# Side-chain swaps in a nanobody against translation initiation factor IF-1

Target, translation initiation factor IF-1: MVKDEKSKTLFEVEGAVTALLPAAEFRVKLDNEHEIICHVSGKVRRSKIRIIIGDRVLVEMSIYDRNAKKGRIIRRLKGTSDRTISK

Starting nanobody (the binder), numbered sequentially like the target: QVQLVESGGGLVQAGGTLKLSCAASGSISIFNAMAWYRQAPGKQRELVASITSRGTTNYADSVKGRFTISKDNAENTLYLRMNSLKPEDTAVYYCKAFKLGRSGIYDYWGQGTQVTVSS

A model of the two together, with the target as the first chain:
Amino acid sequence: MVKDEKSKTLFEVEGAVTALLPAAEFRVKLDNEHEIICHVSGKVRRSKIRIIIGDRVLVEMSIYDRNAKKGRIIRRLKGTSDRTISK
Amino acid sequence: QVQLVESGGGLVQAGGTLKLSCAASGSISIFNAMAWYRQAPGKQRELVASITSRGTTNYADSVKGRFTISKDNAENTLYLRMNSLKPEDTAVYYCKAFKLGRSGIYDYWGQGTQVTVSS
């Protein structure tokens, strides 16, 4: 098990928030349909951006998290689809 | 299954320049990141440079300022331009691609191309 989270190779993917979870976490369904549990970045938290179900977000992930279980929301994106989220 | 094939390696004198290519058998736009690794004899394979689909680059400290990673989505090719080469850059250089799938991150490796820098 790799304990070192200091990987320098990070990549970004887009997705939509599908659930609000305890402890300020979020379930995000990425555009490839992979689901991931995310926390918000410190920058997003300090900007007091409210994230709700249906928001499109940019998620940062490490190439070394081979199971792709965790991500970090680094930005709320413009252009949230309004019609798919009302459900 | 995507195949990656490196080319452009060879023998070069110290201070010289080489440009490596990594040709993909399919579109490289499907990859979330691509990278160059290298392995010198008796050493572990190490990251040299990486580039994400959004264009963010990262370099090992030992190559910063000398090497440049780039990609051409239209030609489905990843590049590494190596300037001011040193004997310690001698290694087999590998292309790697990363794709986020439904079950995690999938890796694709090329076969490698030898770079030899003589003093």

All structures and outcomes here come from computation, and none was measured in the laboratory.

## Phe98Ser/Asp107Glu

The first step, Phe98Ser/Asp107Glu, makes the nanobody less likely to bind, by the model. In the starting CDR3 loop, Phe98 rests against target Ile63 and Asp107 forms a salt bridge with target Arg66. The variant cannot be placed reliably. Glutamate keeps the charge, so the loss of nonpolar surface at 98 is a plausible but untested cause.

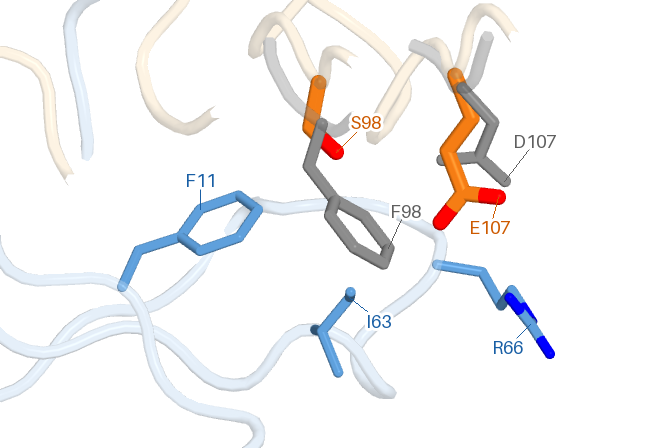
Phe98Ser/Asp107Glu beside target Phe11, Ile63 and Arg66, with old side chains gray, new ones orange and target residues blue. Throughout, dashed lines are the polar contacts of just the one model drawn; a bond that most other predictions lack is treated as absent in the text.

## Phe98His/Ser103Leu/Asp107Ser

Phe98His/Ser103Leu/Asp107Ser leaves the predicted chance of binding about the same. His98 keeps a ring against target Ile63, and Leu103, like the serine, only grazes the target. Ser107 gives up the salt bridge to target Arg66, while binder Gly101 gains a backbone hydrogen bond to target Asn32. The bridge appears dispensable in this combination, but the swaps are not kept.

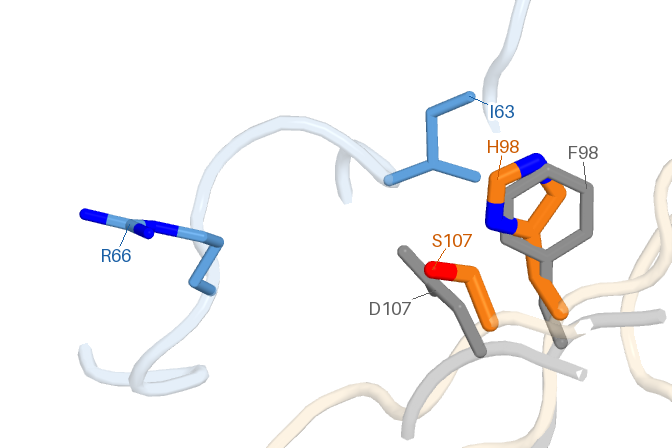
Phe98His and Asp107Ser with target Ile63 and Arg66.

## Thr52Ser/Asn58Tyr

With Thr52Ser/Asn58Tyr in CDR2, the model rates binding more likely. Ser52 retains contact with target Phe11 and adds a hydrogen bond to target Glu12. Tyr58 trades a hydrogen bond to the target's Lys8 backbone for broader contact across Lys8 and Thr9. Binder Gly101 again bonds to target Asn32. Either swap could be responsible, and both enter the parent sequence, the best design so far.

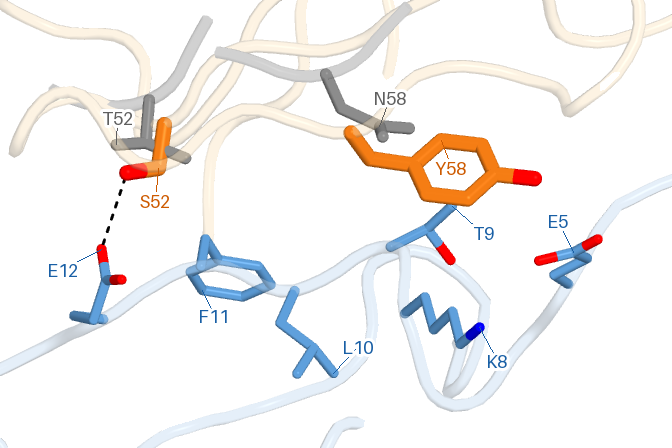
Thr52Ser/Asn58Tyr with target Lys8, Thr9, Phe11 and Glu12.

## Thr56Leu/Arg102Lys

Thr56Leu/Arg102Lys makes no clear difference to the prediction and is set aside. Leu56 touches target Leu10 but cannot make the threonine's hydrogen bond to target Glu12. That glutamate also loses binder Ser52 and pairs with binder Arg54 instead. Lys102 keeps the backbone hydrogen bond to target His34 and reaches target Glu33. Gains and losses may cancel.

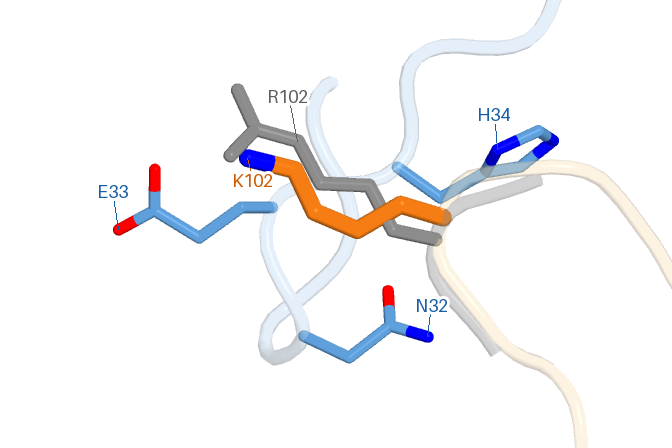
Arg102Lys with target Asn32, Glu33 and His34.

## Asn32Asp/Thr56Arg/Arg102Lys

After Asn32Asp/Thr56Arg/Arg102Lys, the nanobody is about as likely to bind as before, by the model. In CDR1, Asp32 lies against target Phe11 as the asparagine did. Arg56 replaces a hydrogen bond with salt bridges to target Glu12 and Glu60, and Lys102 pairs with target Glu33. These charge pairs bring no net gain, perhaps because exposed charges are already well satisfied by water. The parent sequence stands.

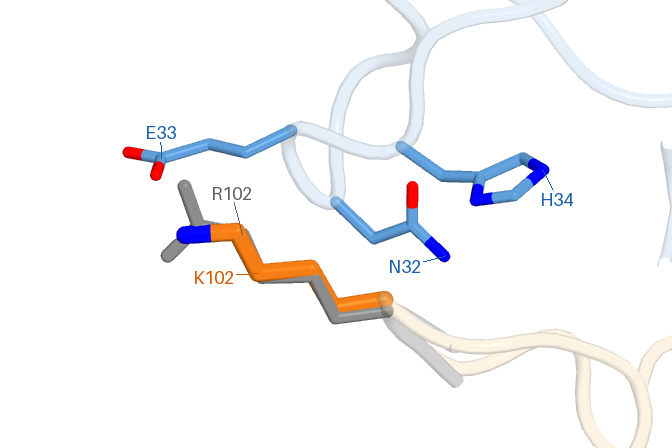
Arg102Lys beside target Asn32, Glu33 and His34.

## Tyr58His/Leu100Phe

Tyr58His/Leu100Phe is far less likely to bind in the model, which finds no dependable placement. In the parent sequence, Tyr58 covers target Lys8 and Thr9, and Leu100 sits among target Phe11, Val13 and Met61. A rigid phenyl ring may be too bulky for that hydrophobic site, although the histidine could also contribute.

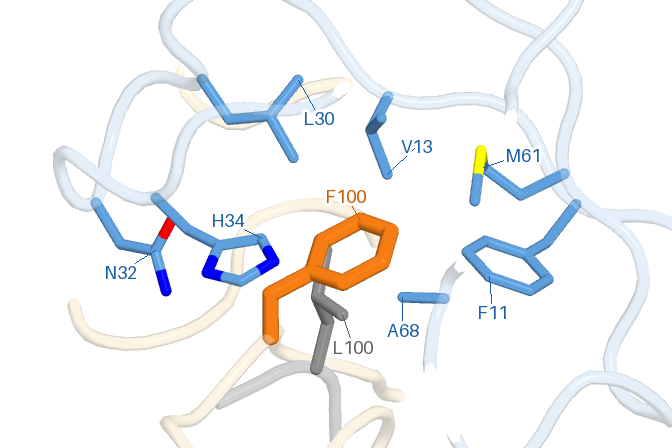
Leu100Phe among target Phe11, Val13, Leu30, His34 and Met61.

## Arg54Ser/Gly104Glu

For Arg54Ser/Gly104Glu, the computed likelihood of binding falls sharply, and the arrangement of the complex becomes uncertain. Arg54 had lain along target Glu12 and Leu58 and paired with target Glu14, and serine is probably too short for either role. Gly104 makes little contact, but adding a charged side chain could strain CDR3.

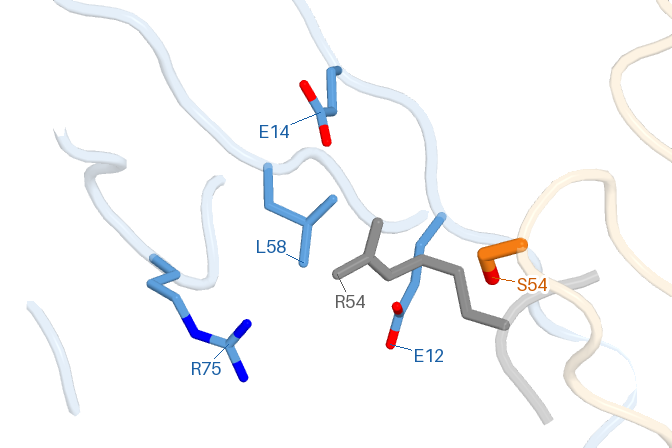
Arg54Ser with target Glu12, Glu14, Leu58 and Arg75.

## Ala33Ser/Asp107Val

The model finds Ala33Ser/Asp107Val much less likely to bind and cannot position it with confidence. Serine brings a hydroxyl to where Ala33 brushed the target's hydrophobic Phe11 and Ile63, and valine removes the salt bridge to target Arg66. Ser107 lost that bridge without evident cost, so its absence alone is an unconvincing explanation.

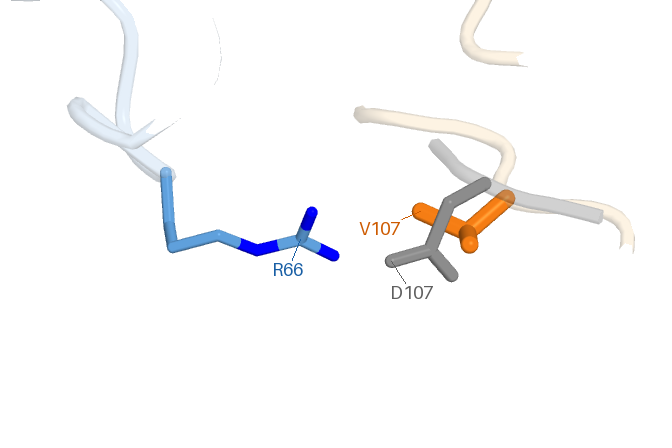
Asp107Val near target Arg66, with the variant laid onto the earlier design's pose.

## Ala33Leu/Thr56Arg/Tyr58Asn

Ala33Leu/Thr56Arg/Tyr58Asn makes binding far more likely, by the model. Leu33 reaches target Thr9 and Phe11, where alanine hardly made contact. Arg56 again pairs with target Glu12 and Glu60, and the restored Asn58 touches target Lys8 but leaves Thr9. Binder Leu47 now meets target Glu5 and Lys8, and binder Ser50 bonds to the Lys8 backbone.

Arg56 brought no gain in its earlier combination, which suggests that filling the space beside Phe11 matters, though this step does not isolate it. All three swaps join the parent sequence.

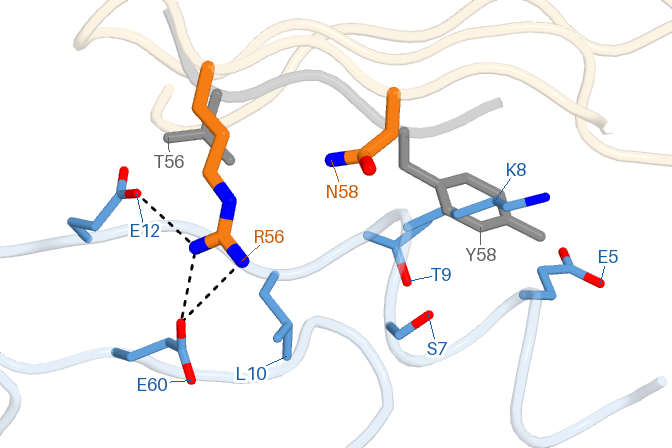
Thr56Arg and Tyr58Asn with target Lys8, Thr9, Glu12 and Glu60.

## Arg102Lys/Ile105Leu

The conservative pair Arg102Lys/Ile105Leu leaves the prediction essentially level and is not kept. Lys102 preserves the backbone bond to target His34. Leu105, like isoleucine, nestles against target Phe11, Ile63 and Arg66 and bonds to Arg66 through its backbone. Such main-chain bonds can survive a change of side chain.

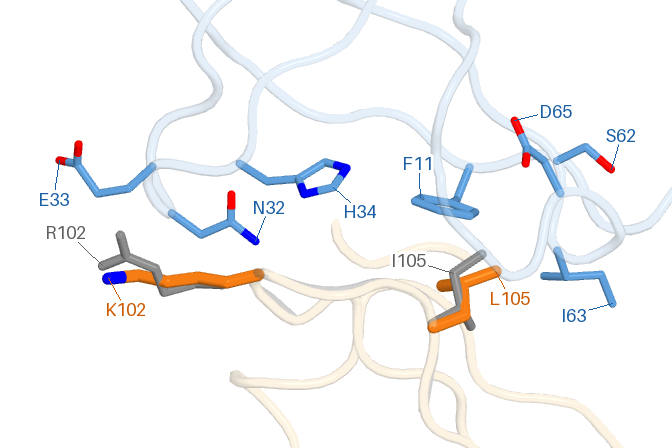
Arg102Lys/Ile105Leu with target Phe11, Glu33, His34 and Ile63.

## Asn32Asp/Arg54Trp/Ile105Leu

Asn32Asp/Arg54Trp/Ile105Leu is neither more nor less likely to bind, by the model. Asp32 and Leu105 reproduce the existing contacts. Trp54 spreads over target Glu12, Glu14 and Leu58, giving up the salt bridge to Glu14 but removing a positive charge near target Arg75. These effects may offset each other, and the parent sequence is unchanged.

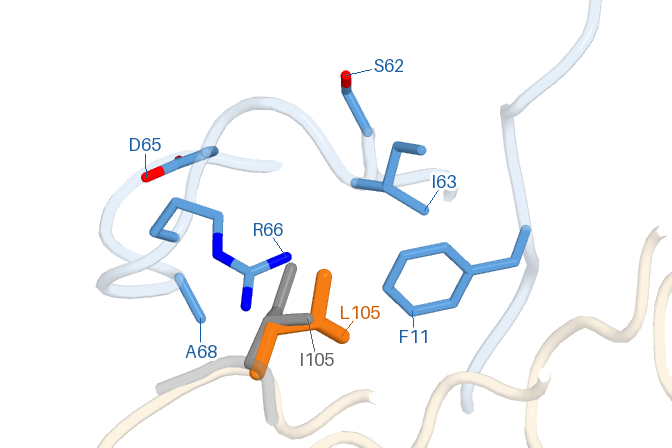
Ile105Leu with target Phe11, Ile63, Arg66 and Ala68.

## Asn32Tyr/Gly101Leu/Asp107Asn

With Asn32Tyr/Gly101Leu/Asp107Asn, predicted binding becomes far less likely, and no trustworthy complex emerges. Tyrosine may crowd target Phe11, leucine adds bulk where Gly101 skimmed target Asn32 and His34, and Asn107 lacks the charge that paired with target Arg66. Their separate effects are unknown.

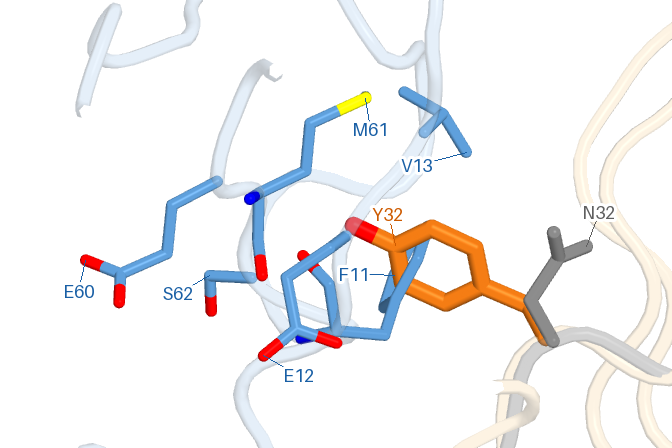
Asn32Tyr near target Phe11, Glu12 and Met61, with the variant laid onto the earlier design's pose.

## Asn32Asp/Phe98Val/Ile105Leu

Asn32Asp/Phe98Val/Ile105Leu raises the modelled likelihood of binding and becomes the parent sequence. Asp32 stays on target Phe11, Val98 stays on target Ile63, and Leu105 keeps its nonpolar contacts but loses a backbone bond to target Arg66. Binder Leu33 now reaches target Ile63, and binder Leu100 extends to target Leu30 and His34. The swaps at 32 and 105 appeared earlier in neutral combinations, so the smaller valine may be what lets its neighbors settle closer.

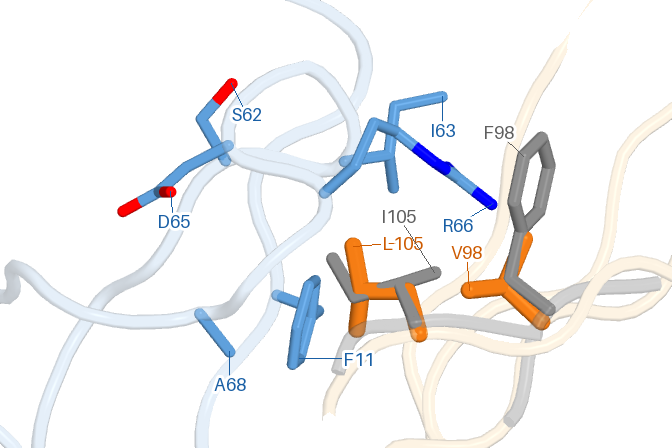
Phe98Val and Ile105Leu with target Phe11, Ile63, Arg66 and Ala68.

## Arg54Trp/Thr57Ile

By the model, Arg54Trp/Thr57Ile is more likely to bind, and both swaps carry forward. Trp54 drops the salt bridge to target Glu14 and the likely repulsion from target Arg75, and its ring now reaches target Leu77 as well as Glu12 and Leu58. Binder Leu100 gains target Val13 and Ala68, and binder Leu105 also meets Ala68, while binder Leu33 loses target Ile63.

Position 57 has no lasting target contact before or after. The wider hydrophobic coverage may explain the gain, but Trp54 was part of a neutral step earlier, so context or an indirect effect of Ile57 may matter.

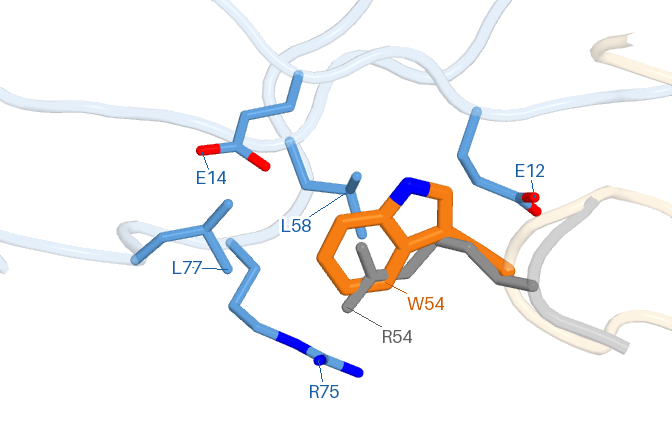
Arg54Trp with target Glu12, Glu14, Leu58, Arg75 and Leu77.

## Trp54Val/Leu105Ile

Trp54Val/Leu105Ile lowers the predicted chance of binding. Val54 touches only target Glu12, leaving Leu58 and Leu77. Ile105 regains a backbone bond to target Arg66 but loses target Ala68, and binder Leu100 exchanges target Leu30 for Phe11. Isoleucine and leucine looked interchangeable at 105 earlier, so the lost tryptophan surface is the likelier cause.

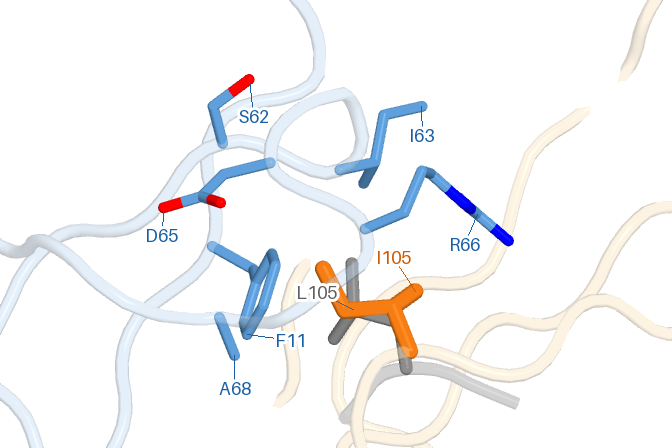
Leu105Ile with target Phe11, Ile63, Arg66 and Ala68.

## Leu33Gln/Asn58Trp/Leu105Glu

Leu33Gln/Asn58Trp/Leu105Glu is much less likely to bind, by the model, and yields no reliable structure of the complex. Both leucines had lain against target Phe11, so their replacements would put an amide and a charge on a hydrophobic surface, which is probably costly. Trp58 may also crowd target Lys8, although tyrosine was accommodated there in an earlier parent sequence.

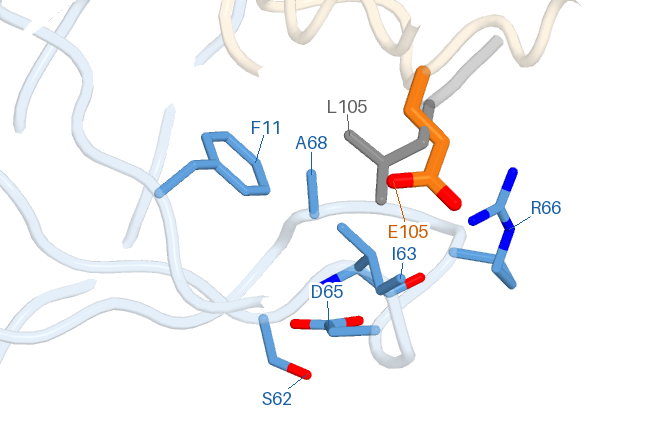
Leu105Glu near target Phe11, Ile63 and Arg66, with the variant laid onto the earlier design's pose.

## The resulting design and what IF-1 favors

The best design overall carries Asn32Asp/Ala33Leu/Thr52Ser/Arg54Trp/Thr56Arg/Thr57Ile/Phe98Val/Ile105Leu. It has a confidently predicted interface and is far more likely to bind than the starting nanobody, by the model.

Final sequence: QVQLVESGGGLVQAGGTLKLSCAASGSISIFDLMAWYRQAPGKQRELVASISSWGRINYADSVKGRFTISKDNAENTLYLRMNSLKPEDTAVYYCKAVKLGRSGLYDYWGQGTQVTVSS

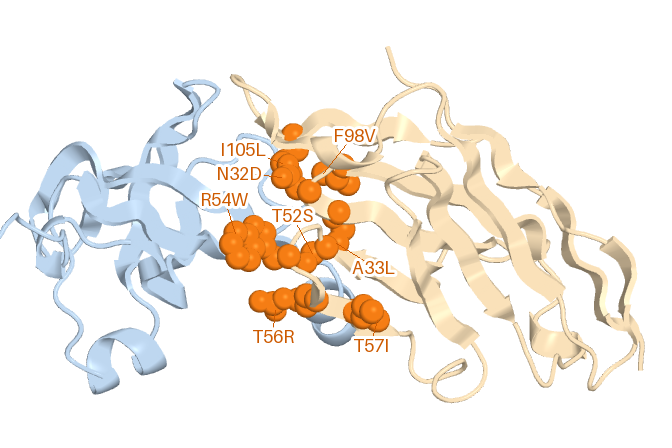
The whole final complex, with the target pale blue, the binder pale orange and side chains that differ from the start as orange spheres.

The predictions favor aliphatic side chains around target Phe11 and Ile63: binder Leu33, Val98, and leucine or isoleucine at 105. Binder Leu100 occupies the neighboring site formed by target Val13, Leu30, Met61 and Ala68. A large side chain suits binder position 54, where tryptophan covers target Leu58 and Leu77.

Polar contacts surround this core. Binder Ser52 bonds to target Glu12, binder Arg56 pairs with target Glu12 and Glu60, and binder Leu47, Ser50 and Asn58 hold the helix around target Lys8. The CDR3 backbone at 100, 102 and 105 bonds to target Asn32, His34 and Arg66, respectively. Binder Asp107 pairs with target Arg66, though serine is tolerated there in one combination. Extra salt bridges do not by themselves improve the prediction.

The model disfavors designs with polar side chains at binder positions 33 or 105, serine at 98, small residues at 54, aromatic rings at 32 or 100, or replacements for Gly101 and Gly104. Each of these was tested alongside other swaps, so they are cautions rather than isolated effects.